Side-chain swaps in an antibody Fv against a transcriptional regulator

The target, a transcriptional regulator or possibly one domain of it: MSENRVTAAFEAAREKFDSFATVCGILDISNAYAYHVMKEGEMSLPCALKMEIILEGDITWRELCPRQAAKIDVVKERMTIAL

The starting Fv, heavy and light chains: VH: EVQLQQSGPELVKPGASVKISCKASGYTFTKSLMNWMKQSPEKSLEWIGEINFKNGEVTDNQKFKAKATLTVDKSSSTAYMQLKSLTSEDSAVYYCARLIHNYWGQGTSVTVSS VL: DIVLTQSPASLAVSLGQRATISCRASESEFLAGMSIRQWYQQKPGQPPKVLIYADKYLASGVPARFSGSGSGTDFSLNIHPVEEDDIAMYFCQQPSIGSVTFGGGTKLEIK

Predicted complex (target, then binder):
């Protein structure tokens, strides 16, 4: 749990905002969703962007949704080649 | 306790350059963004840019790209902003800050006078 | 580029009454829903400080007479009841990845 970047991000945000519930409220997510993404090591792109913002870049959106970031990079590469 | 200590006031002539420092203490900020703001006499706030202490990467507000150069010295936990080719329009208070974390320097007054 | 249109530019309110300050983002409702929107207070001679995170969450030490709300691209700050200590400039702010925008500010005075 504490060894992935999603878990580290929630721990850092909790320290800033004093509670897990407040962090979930700021991110506009349920507690259940938060636990799910910490377990999986992947959150949605919108949630990852919000988390990077509240952590002021200490943990990036790419670290928080690595599978989605990889897909975005593949799409970008294919578009660059076609152009 | 986190503190951002900025360098003192500057009174300079048009065309000169000034380098403002922002020393951070009480926080592990080597992996953190530092933001710079300008507050002009009409009291509006403008974001100048941000710098990442981890890798030195800068994201500028395009308006300030030619005016301001942001750098960091990780060994002294100090961020710098250099303002060049100063004019009276650059007279303002300049802040370094961690915006979301709500840590602000005390501000540095720059006065450009002939 | 996101523009934050803050209104009013100045506001005079009687002690004990309500002050309402509004801010509107120029982006779509979808993008606004992914933003973290904040309110700052700046007293004379001091740097700004955060009052409210993410539309409605009070920063530590901020009295409950401050409140905020947001819907779509609009968000607002309410002060009720207004006290003399509330004389200050107020700014809305919207941080984004690689960009930060401030509203033009509102000067609150007691009439």
């Amino acid at each position: 749990m504490s060894e992935n970047r999603v878990t580290a991000a929630f721990e850092a945000a909790r320290e800033k905002f004093d509670s897990f519930a407040t962090v979930c409220g700021i991110l506009d997510i349920s507690n259940a969703y938060a636990y799910h993404v910490m377990k999986e090591g992947e959150m949605s792109l919108p949630c990852a962007l919000k988390m990077e913002i509240i952590l002021e870049g200490d943990i990036t959106w790419r670290e928080l949704c690595p599978r989605q970031a990889a897909k975005i990079d593949v799409v970008k590469e294919r578009m660059t080649i076609a152009l | 306790e986190v503190q951002l200590q900025q360098s003192g006031p500057e009174l300079v002539k048009p065309g000169a350059s000034v380098k403002i420092s922002c020393k951070a203490s009480g926080y592990t900020f080597t992996k953190s963004l530092m933001n710079w703001m300008k507050q002009s006499p009409e009291k509006s706030l403008e974001w100048i840019g941000e710098i990442n202490f981890k890798n030195g990467e800068v994201t500028d507000n395009q308006k300030f790209k030619a005016k301001a150069t942001l750098t960091v010295d990780k060994s002294s936990s100090t961020a710098y902003m250099q303002l060049k080719s100063l004019t009276s329009e650059d007279s303002a208070v300049y802040y370094c800050a961690r915006l979301i974390h709500n840590y602000w320097g005390q501000g540095t007054s720059v006065t450009v006078s002939s | 580029d996101i523009v934050l249109t803050q209104s009013p530019a100045s506001l005079a309110v009687s002690l004990g009454q309500r002050a309402t300050i509004s801010c509107r983002a120029s982006e779509s409702e979808f993008l606004a829903g992914m933003s973290i929107r904040q309110w700052y207070q700046q007293k004379p001679g001091q740097p700004p400080k955060v009052l409210i995170y993410a539309d409605k969450y009070l920063a530590s030490g901020v009295p409950a007479r401050f409140s905020g709300s947001g819907s779509g691209t609009d968000f607002s700050l309410n002060i009720h009841p207004v006290e003399e200590d509330d004389i200050a400039m107020y700014f809305c702010q919207q941080p984004s990845i690689g960009s930060v925008t401030f509203g033009g500010g509102t000067k609150l005075e007691i009439k």

The site combines a largely hydrophobic helical surface, including target I26, P46, L49, I53 and I54, with two loop segments, F17–D18 and E56–G57–D58. The heavy chain initially gathers around target E56 and D58, while the light chain covers the helices. Residues are numbered sequentially along each chain, without an antibody numbering scheme. Every structure and binding outcome here is a computational prediction, not a measurement.

Heavy-chain I100W with light-chain A54I and Y57T is a large predicted loss for binding. Heavy-chain I100 lies against target I54 and E56, while light-chain A54 and Y57 cover target I26. The variant has no reliable pose. Crowding and lost aromatic packing are both plausible, but we cannot separate the three swaps.

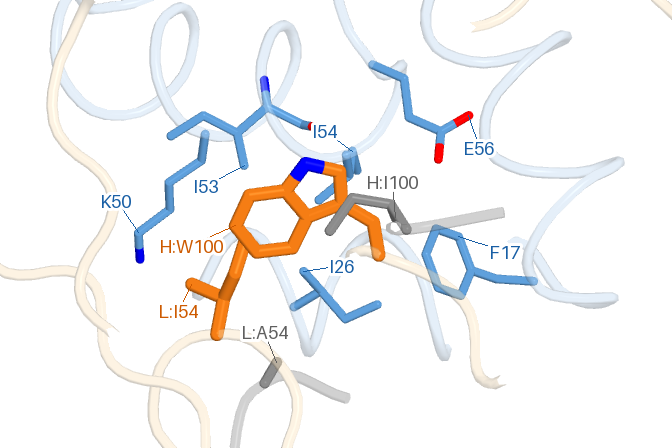
Heavy-chain I100W and light-chain A54I near target I26, I54 and E56, with old side chains gray, new ones orange and target residues blue. Throughout, dashed lines are the polar contacts of just the one model drawn; a bond that most other predictions lack is treated as absent in the text.

Heavy-chain H101D: a much worse binder, by prediction. The histidine, in CDR-H3, packs against target L55 and E56 and hydrogen-bonds to E56. Aspartate would put one carboxylate beside another, which may be why no dependable pose emerges.

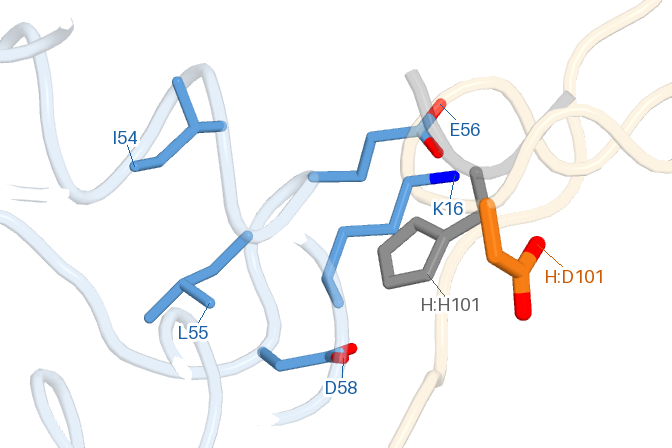
Heavy-chain H101D, laid onto the earlier pose, near target K16, L55 and E56.

The variant with heavy-chain I100R and light-chain P95F is predicted to bind more weakly than the working design. The arginine makes a salt bridge with target E52, but gives up the isoleucine's packing on I54 and its backbone hydrogen bonds to K16 and E56. The phenylalanine meets target I53, as the proline did. Heavy-chain S32 and N35 also lose their hydrogen bonds, so one new ion pair seems poor compensation.

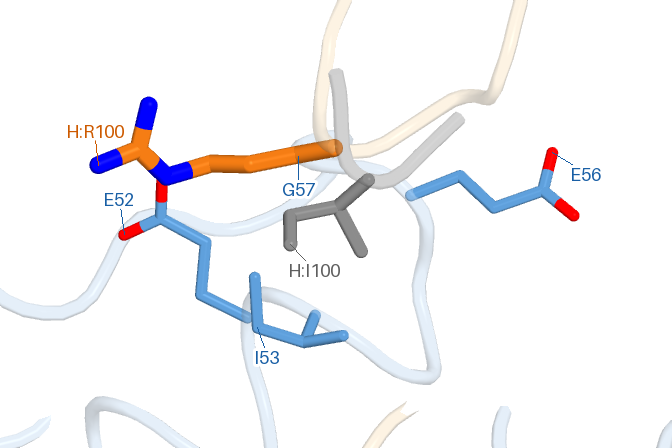
Heavy-chain I100R near target E52, I53 and E56, with the old binder laid onto the new pose.

The modelled effect of heavy-chain I100E with light-chain Y57I is strongly detrimental. The first swap would bring negative charge up to target E56, and the second removes the ring covering target G25 and I26. Either could matter, and the complex is too uncertain to inspect.

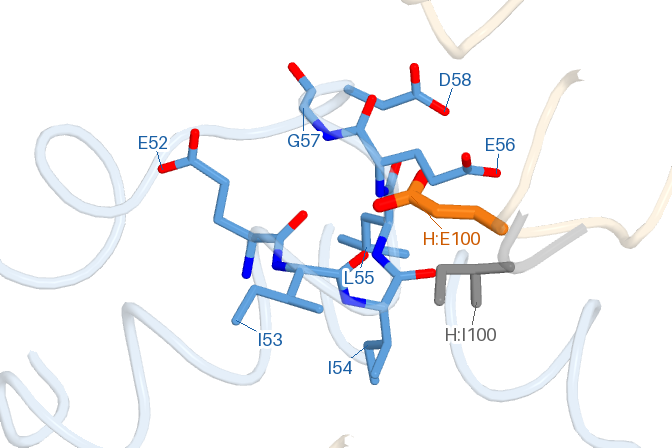
Heavy-chain I100E, laid onto the earlier pose, near target E52, I54 and E56.

Heavy-chain I100F with light-chain I36T is a large computed loss. Both isoleucines touch target I54, and the light-chain one also covers K50 and I53. No credible pose results. A rigid ring may fit poorly, and threonine offers less hydrophobic surface.

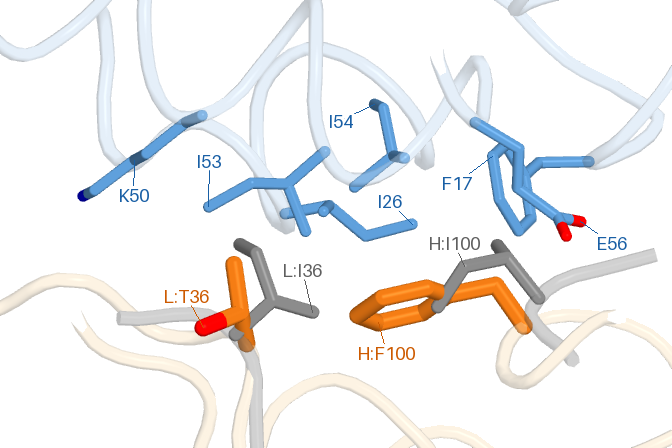
Heavy-chain I100F and light-chain I36T near target K50, I53, I54 and E56.

Heavy-chain I100N: a far worse predicted binder. Here the position changes alone, and again the Fv finds no settled pose. Asparagine is close to isoleucine in size but polar. Taken with the earlier swaps, this suggests that the surface by target I54 prefers a compact aliphatic side chain.

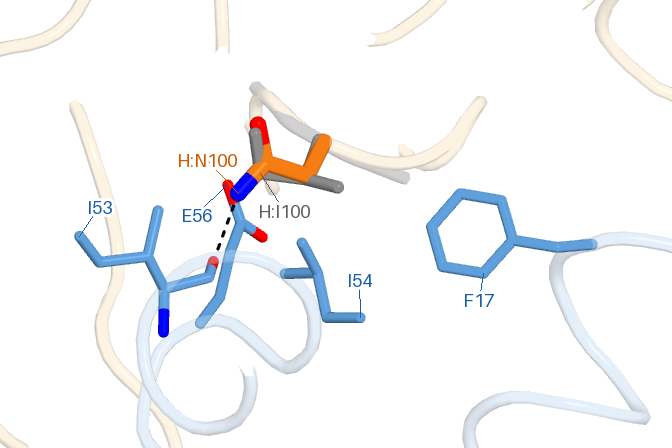
Heavy-chain I100N near target F17, I53, I54 and E56.

The light-chain Y57D variant is expected to bind much more weakly than the working design. This CDR-L2 tyrosine lies over target G25 and I26, and without it the placement becomes unreliable. Glycine leaves room for a flat ring against a helix, and aspartate, like threonine and isoleucine, probably cannot supply that broad contact.

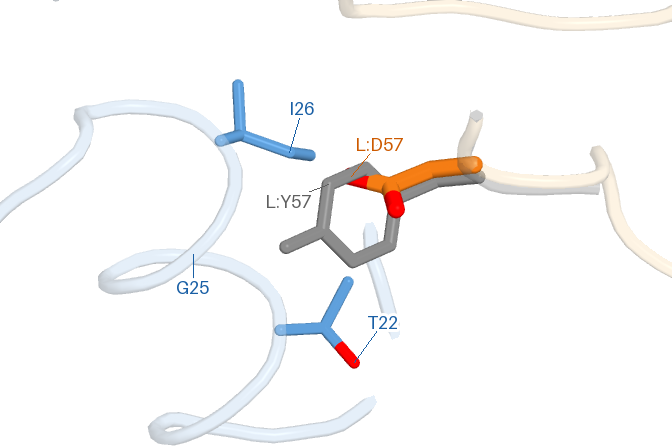
Light-chain Y57D, laid onto the earlier pose, near target T22, G25 and I26.

The predicted effect of heavy-chain S32D with N35G is severely detrimental. These residues hydrogen-bond to target D58 and E56, respectively. Aspartate would face a like charge and glycine has no side chain to donate a bond, though without a trustworthy pose that remains inference.

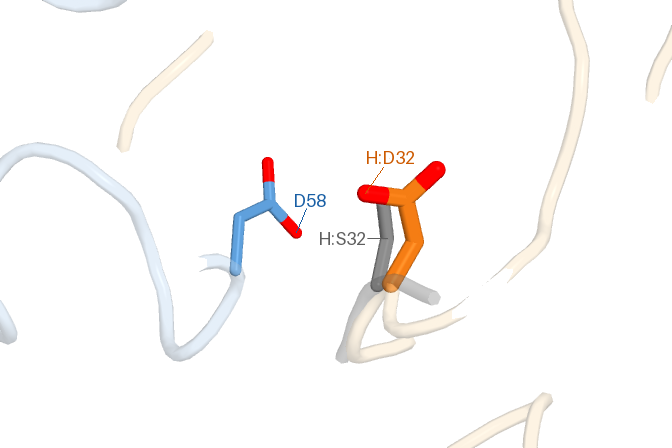
Heavy-chain S32D, laid onto the earlier pose, near target D58.

Heavy-chain H101K and N102H with light-chain G33L are together about binding-neutral in the prediction. The lysine leaves target L55 and E56 to pack on F17, hydrogen-bond to the K16 backbone and form a salt bridge with D18. The new histidine reaches target K16, where the asparagine had no steady partner. The leucine loses the glycine's backbone bond to target K50, and heavy-chain N35 lets go of E56. Gains and losses apparently cancel, and we keep the starting design.

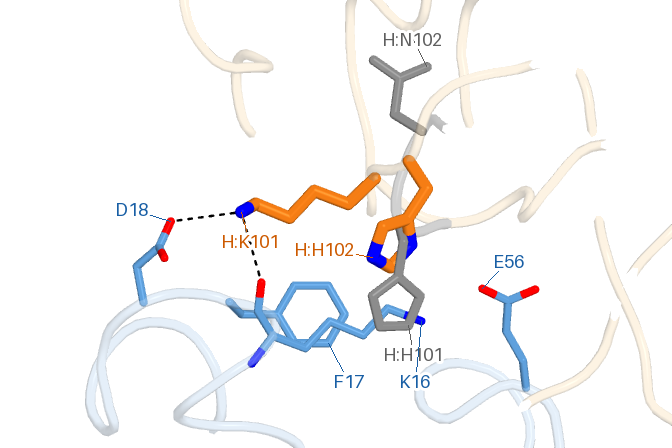
Heavy-chain H101K and N102H near target K16, F17, D18 and E56, with the old binder laid onto the new pose.

Light-chain G33S: a better predicted binder, and the new working design. The glycine's backbone bond to target K50 goes, and the serine only grazes that residue, so the contacts do not explain the gain. Serine might restrain CDR-L1, but that is conjecture.

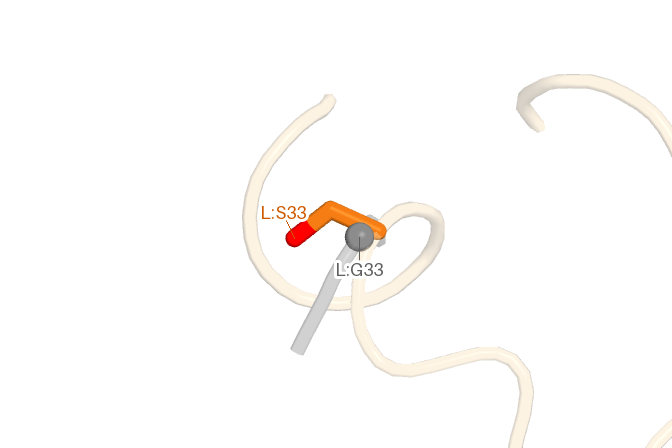
Light-chain G33S, with no target residue close enough to draw.

The variant with heavy-chain L33E and L99G is expected to bind far more weakly than the working design. L33 rests on target E56 and G57, and L99 bonds through its backbone to E56. No convincing pose survives. Glutamate could be repelled by the acidic loop, while glycine could loosen CDR-H3.

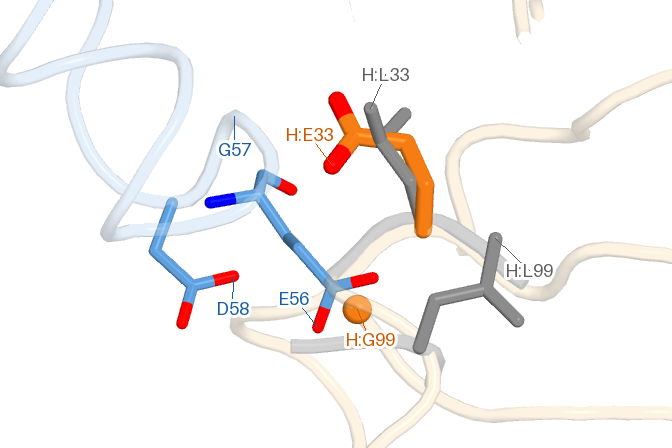
Heavy-chain L33E and L99G, laid onto the earlier pose, near target E56, G57 and D58.

The computed effect of light-chain M34G with S60E is strongly detrimental. The methionine only brushes target L49, K50 and I53, and the glycine does much the same. The serine grazes target D18, whereas the glutamate has no lasting contact. More telling, perhaps, heavy-chain L99 and I100 lose their backbone bonds to target E56.

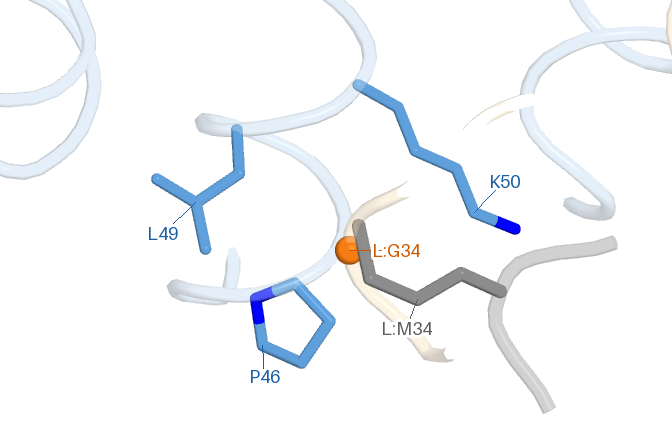
Light-chain M34G near target P46, L49 and K50, with the old binder laid onto the new pose.

Heavy-chain H101Y with light-chain Y53K and A54L is a large predicted loss. The new tyrosine hydrogen-bonds to target K16 and the I54 backbone, but drops the histidine's bonds to E56. Light-chain Y53, a framework residue, had engaged target K16 and F17, and lysine holds neither, possibly through repulsion from K16. The leucine keeps target I26 and adds F17, but the pose shifts and heavy-chain S32 loses its bond to D58.

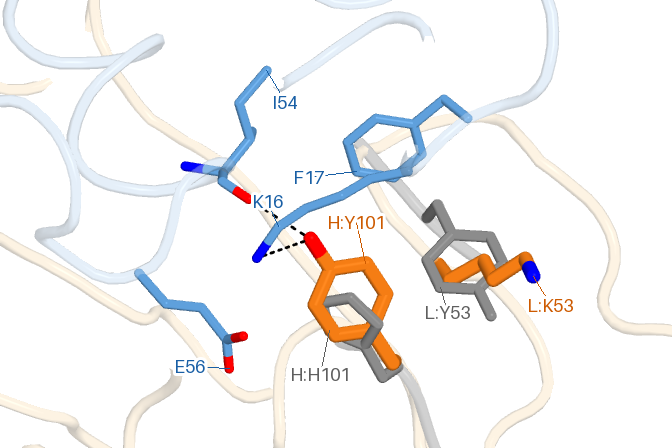
Heavy-chain H101Y and light-chain Y53K near target K16, F17, I54 and E56, with the old binder laid onto the new pose.

Heavy-chain R98L with light-chain M34D: a much worse binder, as modelled. Leucine cannot replace the arginine's salt bridges to target E56 and D58 or its bond to the L55 backbone, and aspartate would put charge near target L49 and I53. The pose is unresolved, and either swap could be responsible.

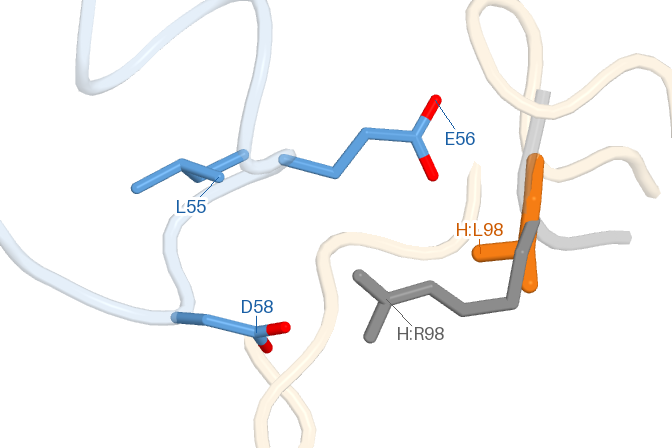
Heavy-chain R98L near target L55, E56 and D58.

The variant with heavy-chain K31R and light-chain P95K is predicted to bind more strongly, and it becomes the working design. The old heavy-chain lysine sat near the like charge of target R5, whereas the arginine just brushes D58. The new light-chain lysine keeps the proline's packing on target I53, and light-chain M34 gains P46. Relief of repulsion may help, but the contacts give a mixed account, since heavy-chain R98 loses its bridge to D58 and L99 its backbone bond to E56.

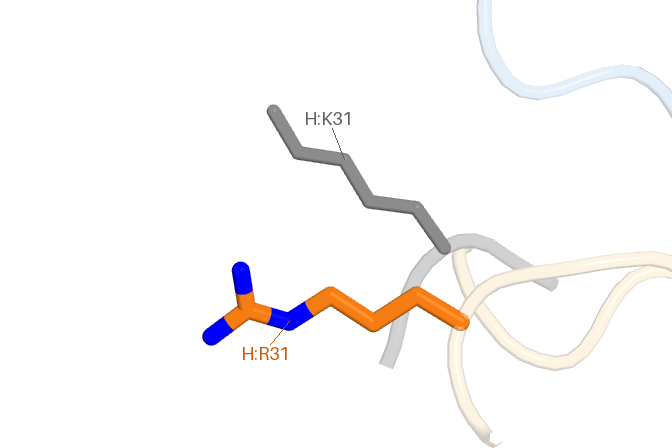
Heavy-chain K31R, with the old binder laid onto the new pose and no target residue close enough to draw.

The predicted effect of heavy-chain H101L with light-chain E29K and M34L is favorable, and all three are kept. The heavy-chain leucine trades the histidine's contacts with target K16 and E56 for packing on F17, and heavy-chain L99 regains its bond to E56. Light-chain L34 retains target P46 but not L49, light-chain I36 loses K50, and light-chain position 29 has no steady partner before or after. Leucine against phenylalanine is a sensible hydrophobic match, though no single swap can take the credit.

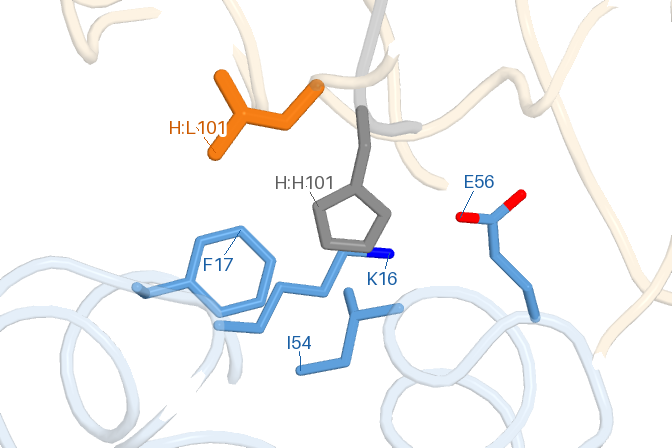
Heavy-chain H101L near target K16, F17, I54 and E56.

This is the best design overall, with a confidently modelled interface and far better predicted binding than the start. It carries heavy-chain K31R and H101L and light-chain E29K, G33S, M34L and P95K.

Its sequences: VH: EVQLQQSGPELVKPGASVKISCKASGYTFTRSLMNWMKQSPEKSLEWIGEINFKNGEVTDNQKFKAKATLTVDKSSSTAYMQLKSLTSEDSAVYYCARLILNYWGQGTSVTVSS VL: DIVLTQSPASLAVSLGQRATISCRASESKFLASLSIRQWYQQKPGQPPKVLIYADKYLASGVPARFSGSGSGTDFSLNIHPVEEDDIAMYFCQQKSIGSVTFGGGTKLEIK

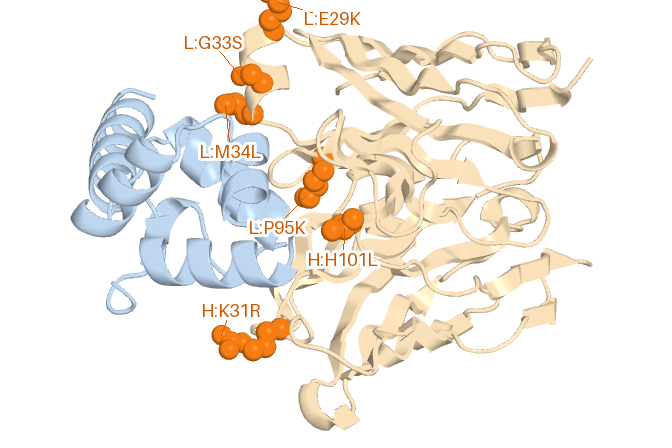
The whole final complex, with the target pale blue, the binder pale orange and side chains that differ from the start as orange spheres.

The predictions favor hydrophobic cover for this target's helices and hydrogen bonds to E56. The best-supported choices are isoleucine at heavy-chain 100, against target F17, I53 and I54, and tyrosine at light-chain 57, over T22, G25 and I26. Light-chain L34, I36 and I97 add aliphatic packing from target P46 to I54, while light-chain Y53 and the small A54 cover I26. Heavy-chain L33, L99 and N102 hydrogen-bond to target E56, the first two through backbone. Heavy-chain 101 can take leucine or lysine against target F17, at least alongside other swaps, and light-chain 33 is predicted to do better with serine than glycine. The things to avoid are new carboxylates facing target E56 and D58, polar or bulky replacements at heavy-chain 100, and loss of the ring at light-chain 57.